Mutating a minibinder against an Acinetobacter purine NTP pyrophosphatase

The target is a non-canonical purine NTP pyrophosphatase from Acinetobacter.

Target sequence: MKIIVTTGNPHKLRELDYYMRGTGVTFESRKTKIEELQTFDENELLKDKLEKAFARFKEPVLVEHASLYLEIMNGFPGGLTEVFWETLQADKFCDLFKNTKILAKTSIGFCDGKKIYSFEGVSEGTVSVEPRGDRDFQWDCVFIPTGYDKTYAELGDEKLEISMRKNAFDEFRSFIIGSL

Starting binder: MSEEEEEERKKRYYKAWKEFFSSEQFQEIYEKFKGNEELMEAFREFFKRLLKIYGFDPDDVRFFFFR

Computed backbone of the complex, before any changes:
């Protein structure tokens, strides 16, 4: 089954293929920007993004969204994470939130051409005292998953086996296998 | 994007933000950090950026949820 994705990032595409290996799923990248409805409710954001993507391609399509939930802010920013992160950047984020509890969530929206489905994975963690590792991917340099002493950025390939993204794709994988 | 599409887009964002930022859920969130000056400054910068990105005037009185 061929599924359209909107990312053009070769690393993300290789990770998708890795997560779905042996399922008969293949991903086709059609790089385009799908505007996200910026709202706290991540389910509303994801549904809006998925509807826009399907309306554009009229083919099976998968969309993703990653969000952060800060305990010290009683669950903020949620679906507003992108703007919140881009406002603060890594150094200020760590200055404000170091050593506080944080939850990371990946949400997946899938449209098979007839119905829509959603899947999610979470990772609990703490905010690093300072950014560590590569800063080129969102908030990976500030998120320390529970049970580790390194940020996602420092963990490198080990992140692939423990992240919220992996956990979300485990659900999608189970759905696909169960639909065979 | 046409003017009609831009206006419909703005209506969707305003509705979503008004619903959330006026909600009891957000009020509980806000009460937890409104007394923290550093968190409040970060939140105000976030909200200003949010409005500007989507073409709203950050000084518009419709968005005076935070005092």
């Amino acid at each position: 089954m061929k599924i359209i994705v909107t990312t053009g990032n070769p690393h993300k595409l290789r990770e998708l293929d890795y997560y779905m290996r042996g399922t008969g799923v293949t991903f086709e990248s059609r790089k385009t920007k799908i505007e996200e409805l910026q709202t706290f409710d991540e389910n509303e954001l994801l549904k809006d993004k998925l509807e826009k993507a399907f309306a554009r391609f009229k083919e099976p399509v998968l969309v993703e969204h990653a969000s952060l939930y800060l305990e010290i802010m009683n669950g903020f920013p949620g679906g507003l994470t992108e703007v919140f992160w881009e406002t603060l950047q890594a150094d200020k984020f760590c200055d404000l939130f170091k050593n506080t509890k944080i939850l990371a969530k990946t949400s997946i929206g899938f449209c098979d051409g007839k119905k829509i489905y959603s899947f999610e994975g979470v990772s609990e963690g703490t905010v690093s005292v300072e950014p560590r590792g590569d800063r080129d991917f969102q908030w990976d340099c500030v998120f320390i998953p529970t049970g580790y002493d390194k940020t996602y950025a420092e963990l490198g390939d080990e992140k692939l086996e423990i992240s919220m993204r992996k956990n979300a794709f485990d659900e999608f994988r189970s759905f696909i296998i169960g639909s065979l | 994007m046409s003017e009609e599409e831009e206006e419909e887009r703005k209506k969707r964002y305003y509705k979503a933000w008004k619903e959330f930022f006026s909600s009891e859920q957000f009020q509980e969130i806000y009460e937890k950090f409104k007394g923290n000056e550093e968190l409040m400054e970060a939140f105000r910068e976030f909200f200003k950026r949010l409005l500007k990105i989507y073409g709203f005037d950050p000084d518009d009185v419709r968005f005076f949820f935070f005092r």

All the structures and binding effects here are computed predictions, not measurements.

Q: Does mutating the binder with Leu39→Phe/Glu45→Phe/Leu50→Val/Tyr54→Arg sacrifice predicted binding strength?

A: Yes, a great deal. In the starting design, Leu39 rests on the target's Phe97, Glu45 forms a salt bridge with its Lys92, and Leu50 and Tyr54 lie against its Gln38. The candidate has no reliable modelled pose, so its contacts are unknown. The starting design remains the incumbent, the best so far.

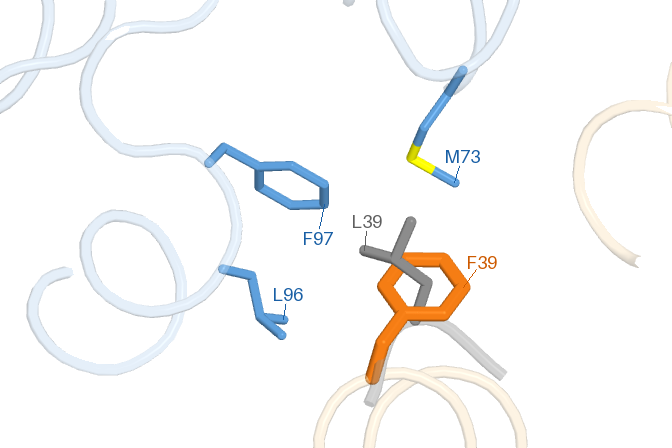
Leu39→Phe near the target's Met73, Leu96 and Phe97, with the old side chain gray, the new one orange and target residues blue. Here and below, any dashes link polar atoms that lie close in one sampled model; the description keeps to bonds found in a majority of the models.

Q: Following Tyr13→Met/Lys32→Ile/Leu50→Tyr, how does the binder compare with the incumbent?

A: It is predicted to bind worse. Tyr13 hydrogen-bonds to the target's Glu35 and Glu36 backbone, whereas Met13 only grazes its Leu37 and Gln38. Ile32 trades target Asn74 for Met73. Tyr50 gains a hydrogen bond to the target's Gln38 backbone, but the binder's Trp17 loses its own, so the bulkier ring may be disturbing its neighbours. The mutations are dropped.

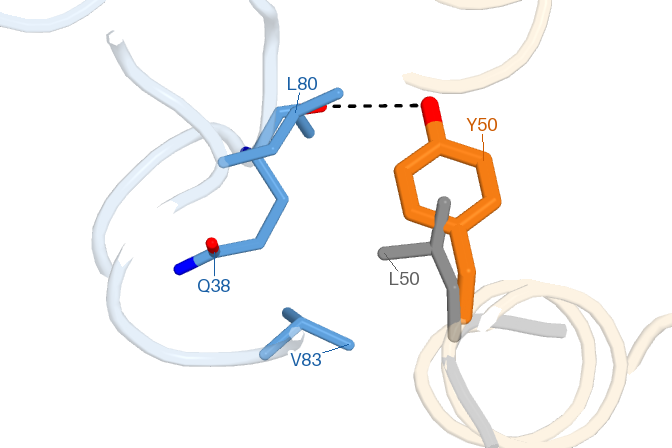
Leu50→Tyr beside the target's Gln38, Leu80 and Val83.

Q: What does Tyr13→Met/Phe33→Leu/Glu38→Arg/Ile53→Lys do to the interaction with the target?

A: It tightens the predicted interaction, and all four mutations enter the new incumbent. The binder's Glu38 only brushes target Leu96, while Arg38 packs against it and forms a salt bridge with Asp95. Position 53 swaps a contact with target Val83 for a salt bridge to Glu86. Met13 now nestles against the target's Glu35, Leu37 and Gln38, and Leu33 largely gives up the phenylalanine's contact with target Met73. Pairing positive side chains with acidic ones plausibly helps, though no mutation is tested alone. Met13 has now appeared in both a loss and a gain.

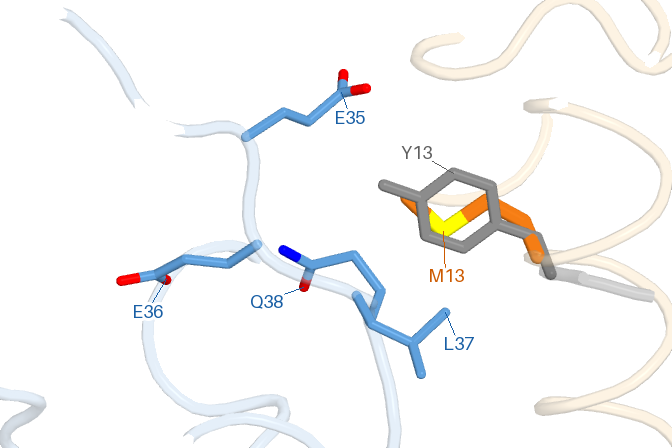
Tyr13→Met beside the target's Glu35, Glu36, Leu37 and Gln38.

Q: Is the Glu28→Arg/Leu33→Ile/Phe43→His/Glu45→Thr candidate better, worse or tied?

A: Worse by a wide margin, in the prediction. Phe43, in the binder's third helix, sits against target Phe76, but the more polar His43 finds no stable partner. Arg28 loses the backbone hydrogen bond that Glu28 makes with target Asn74. New packing by Ile33 on target Met73 and Thr45 on Thr87 apparently cannot compensate, and the incumbent stays.

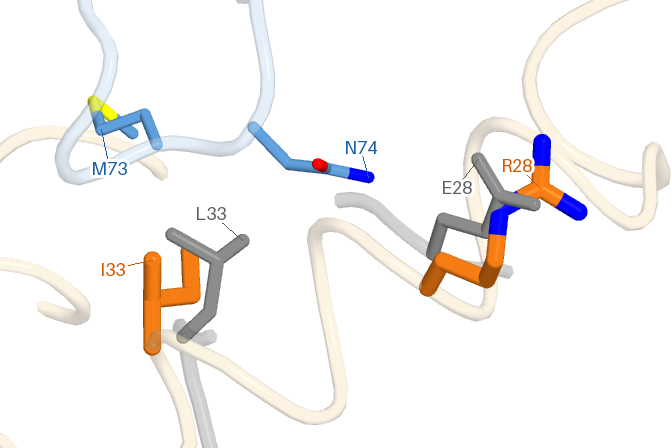
Leu33→Ile and Glu28→Arg near the target's Met73 and Asn74.

Q: Does Glu28→Thr/Leu39→Arg/Leu50→Val cost binding strength?

A: Yes, the predicted loss is large, and no convincing pose emerges. The incumbent's Leu39 lies against the target's Ile72 and Phe97, hydrophobic surroundings that probably suit a charged arginine poorly. Valine also has less reach than Leu50, which touches target Gln38 and Val83. The damage cannot be apportioned, and nothing is kept.

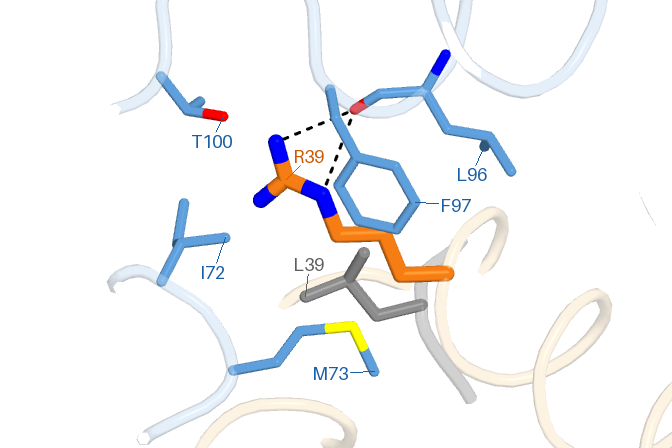
Leu39→Arg near the target's Ile72, Met73, Leu96, Phe97 and Thr100.

Q: With Phe43→Ile/Glu45→Asp/Phe46→Val, how does the binder stand against the incumbent?

A: It is expected to bind far worse and is set aside. The binder's Phe46 spans a hydrophobic patch made of the target's Phe76, Leu80, Val83 and Phe84. Val46 keeps Val83 and Phe84 and picks up Thr87, but no longer reaches Phe76 or Leu80. Ile43 still touches target Phe76, and Asp45 is as marginal as the glutamate was. The smaller side chains probably leave the patch underfilled.

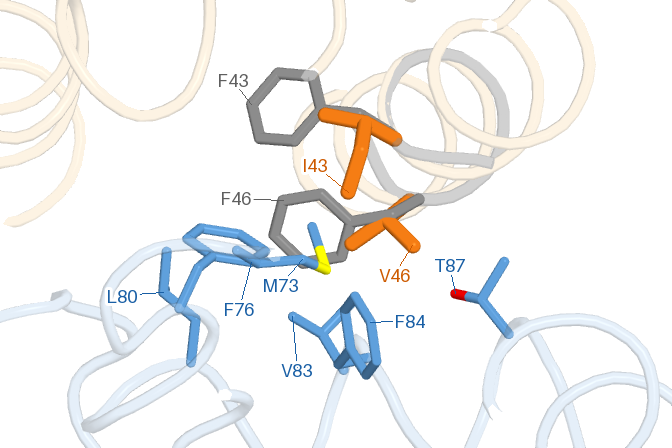
Phe46→Val and Phe43→Ile against the target's Met73, Phe76, Leu80, Val83, Phe84 and Thr87.

Q: What effect does Ala16→Leu/Ala42→Trp/Phe46→Tyr/Tyr54→His have on the interaction?

A: It greatly loosens the predicted interaction, leaving no trustworthy pose. In the incumbent, Ala16 sits against target Leu37 and Ala42 skims Leu88 and Leu96, so larger replacements may be hard to accommodate. Tyr46 would also bring a hydroxyl to the hydrophobic patch, and His54 replaces a ring resting on target Gln38. The incumbent is unchanged.

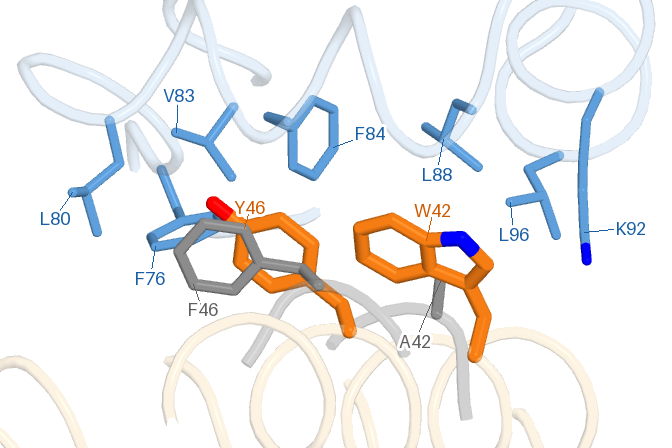
Phe46→Tyr and Ala42→Trp near the target's Phe76, Leu80, Val83, Phe84, Leu88, Lys92 and Leu96.

Q: Which tag fits Arg12→Tyr/Met13→Ser/Phe20→Met/Leu50→Ser: better, worse or tie?

A: Much worse, as computed, and it is discarded. The binder gives up Arg12, which pairs with target Asp48, and the Phe20 ring, which contacts target Phe40, Phe76 and Leu80. Small, polar serines replace Met13 and Leu50, both of which lean on target Gln38. Lost packing is a reasonable guess, but there is no dependable pose to check.

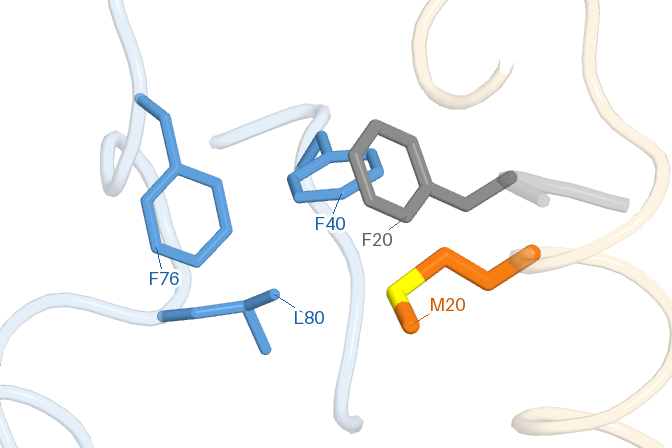
Phe20→Met near the target's Phe40, Phe76 and Leu80.

Q: Is binding strength sacrificed by Arg12→His/Ile29→Phe/Arg49→Lys?

A: Yes, predicted strength falls sharply, and the binder shifts on the target. Phe29 meets target Met73 in place of Ile29's partners, Asn74 and Phe76. His12 exchanges the salt bridge with target Asp48 for a hydrogen bond to Glu44 and packing on Leu37. Lys49 hydrogen-bonds to the target's Glu86 backbone but loses the arginine's salt bridge and its contact with Val83. The shift may be both cause and consequence of these changes. The incumbent holds.

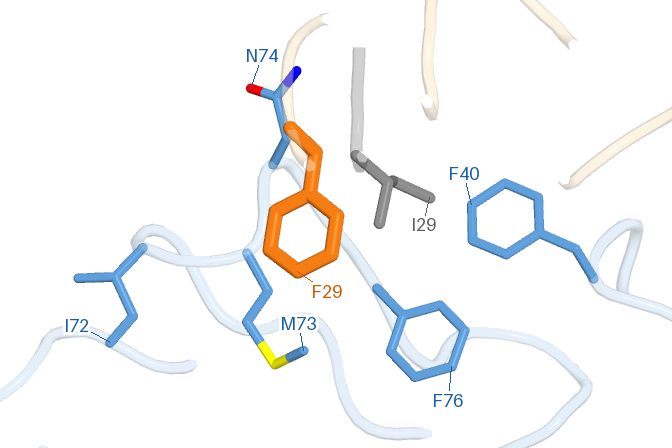
Ile29→Phe near the target's Phe40, Ile72, Met73, Asn74 and Phe76.

Q: After Ala16→Tyr/Lys32→Tyr/Glu45→Lys, how does binding compare with the incumbent's?

A: It is modelled as far worse, in a different pose altogether. Position 32 leaves the target's Met73 and Asn74 for its Leu88 and Lys92. Position 16 moves from target Leu37 to the vicinity of Ile72 and Asn74, and Lys45 grazes target Phe40. These contacts describe a relocated binder and do not reveal which mutation moves it. None is carried forward.

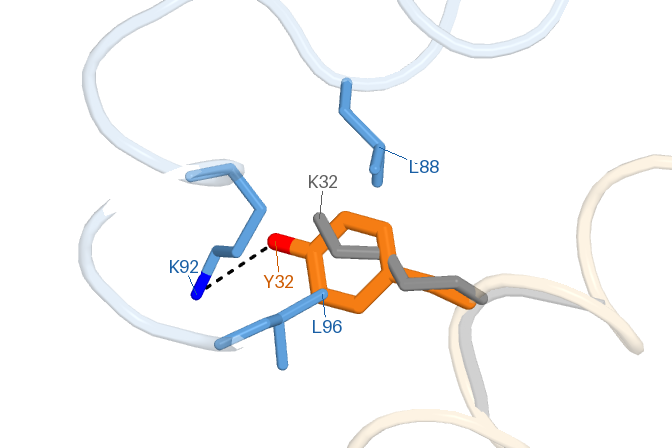
Lys32→Tyr near the target's Leu88, Lys92 and Leu96, with the old binder laid onto the new pose.

Q: What does Lys32→Leu/Ala42→Lys/Phe43→Leu/Leu50→Met do to the interaction?

A: It severely loosens it in the prediction, and the pose becomes uncertain. The incumbent's Lys32 lies along the target's Met73 and Asn74, and its Phe43 meets target Phe76. Leucines may fit these spots less well, while Lys42 would put a long, charged chain near the target's Leu88 and Leu96. Even the mild-looking Met50 cannot be cleared of blame. The incumbent stays.

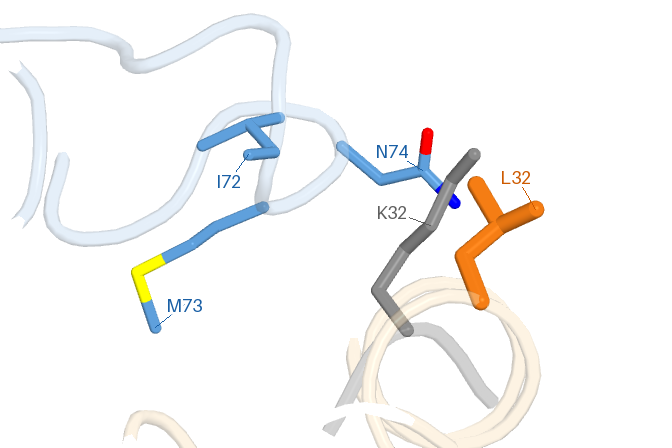
Lys32→Leu near the target's Ile72, Met73 and Asn74, with the variant laid onto the earlier design's pose.

Q: Does Ala16→Gly/Arg38→Gln/Phe43→Tyr/Phe46→Leu come out better, worse or tied?

A: Far worse in predicted binding, without a reliable pose, so it is dropped. A neutral glutamine at binder position 38 cannot keep the salt bridge with target Asp95, and glycine tends to destabilize a helix. Both phenylalanines facing target Phe76 also change, one gaining a hydroxyl and the other losing its ring. Any of these could contribute.

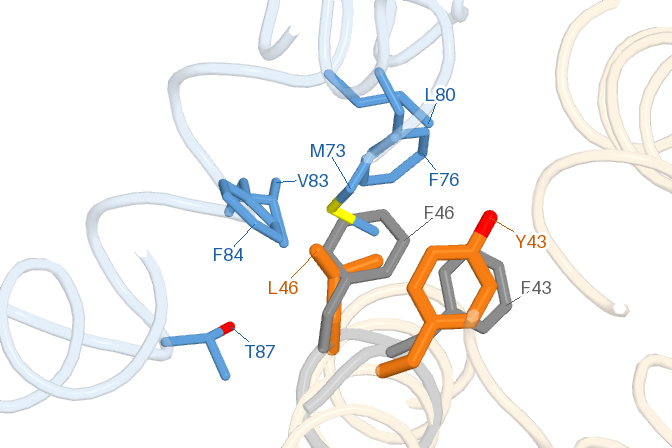
Phe46→Leu and Phe43→Tyr near the target's Met73, Phe76, Leu80, Val83, Phe84 and Thr87.

Q: Does Arg9→Leu/Glu19→Arg/Arg49→Tyr sacrifice binding strength?

A: No, predicted strength improves, and this becomes the incumbent. The binder's Glu19 sits close to the target's equally negative Glu44, and Arg19 turns that likely repulsion into a salt bridge. Leu9 gives up a salt bridge with target Glu35 but packs against both it and Leu37. Tyr49 keeps contact with target Val83 and holds Glu86 by a hydrogen bond in place of a salt bridge. The charge reversal is an appealing explanation, but the gain belongs to the three together.

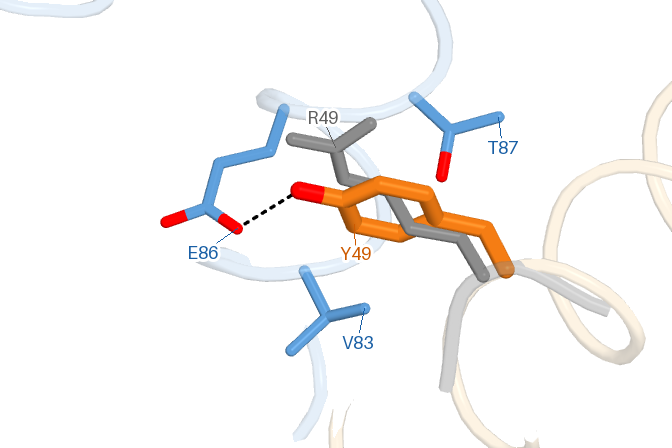
Arg49→Tyr beside the target's Val83, Glu86 and Thr87.

Q: Following Ala42→Phe/Phe43→Leu/Leu50→Phe, where does the binder stand relative to the incumbent?

A: It is predicted to bind far worse, despite added contacts. Phe42 reaches the target's Phe84, Leu88 and Leu96, Phe50 adds target Leu80, and Leu43 still touches Phe76. Meanwhile, the binder's Tyr49 loses its hold on target Glu86. The new rings may prevent the third helix from seating well, though the contacts do not fully explain so large a drop. The mutations are not kept.

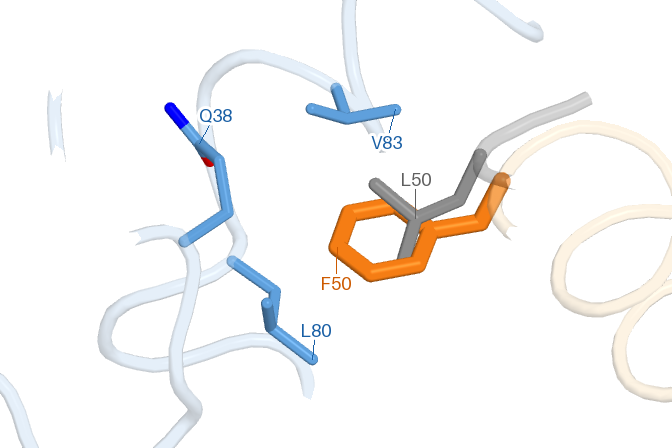
Leu50→Phe beside the target's Gln38, Leu80 and Val83.

Q: How does Ala16→Ser/Leu33→Met/Glu45→Ser affect the interaction?

A: It loosens the predicted interaction, and the incumbent stands. Ser16 turns a glancing contact with target Thr39 into a hydrogen bond, Met33 packs more fully on target Met73, and Ser45 still just skims Thr87. The binder's Lys32 loses touch with target Ile72, but the contacts offer no clear explanation. Serine's weaker preference for helices may play a part.

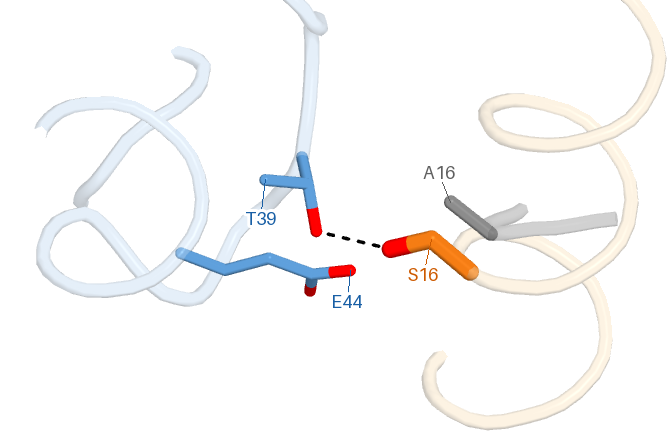
Ala16→Ser near the target's Thr39 and Glu44.

The best design overall carries Arg9→Leu/Tyr13→Met/Glu19→Arg/Phe33→Leu/Glu38→Arg/Arg49→Tyr/Ile53→Lys. It is predicted to bind far better than the starting design, with a confidently modelled interface.

Final binder: MSEEEEEELKKRMYKAWKRFFSSEQFQEIYEKLKGNERLMEAFREFFKYLLKKYGFDPDDVRFFFFR

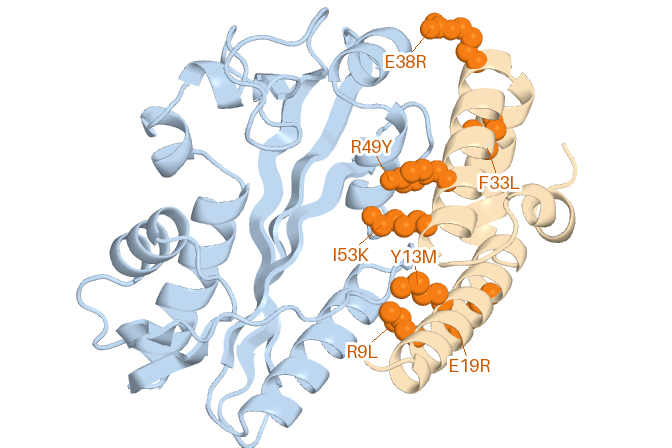
The whole final complex, with the target pale blue, the binder pale orange and the side chains that differ from the start as orange spheres.

So what does this target want? Since mutations always come in groups, the lessons are patterns across candidates. The predictions favor a preserved hydrophobic core: binder Phe46 across the target's Phe76, Leu80, Val83 and Phe84, Phe43 on Phe76, Leu39 on Ile72 and Phe97, and Leu50 on Gln38 and Val83. Every candidate that alters one of these binder positions fares worse. The binder's Phe20 and Ile29 extend the core over target Phe40 and Phe76, while Leu9 and Met13 cover target Leu37.

Around that core, the predictions favor positive side chains facing the target's acids: binder Arg12 with Asp48, Arg19 with Glu44, Arg38 with Asp95 and Lys53 with Glu86, which also hydrogen-bonds to the binder's Tyr49. They argue against polar or charged residues in the core, against resizing its side chains, and against replacing the small alanines at binder positions 16 and 42, even when doing so adds contacts.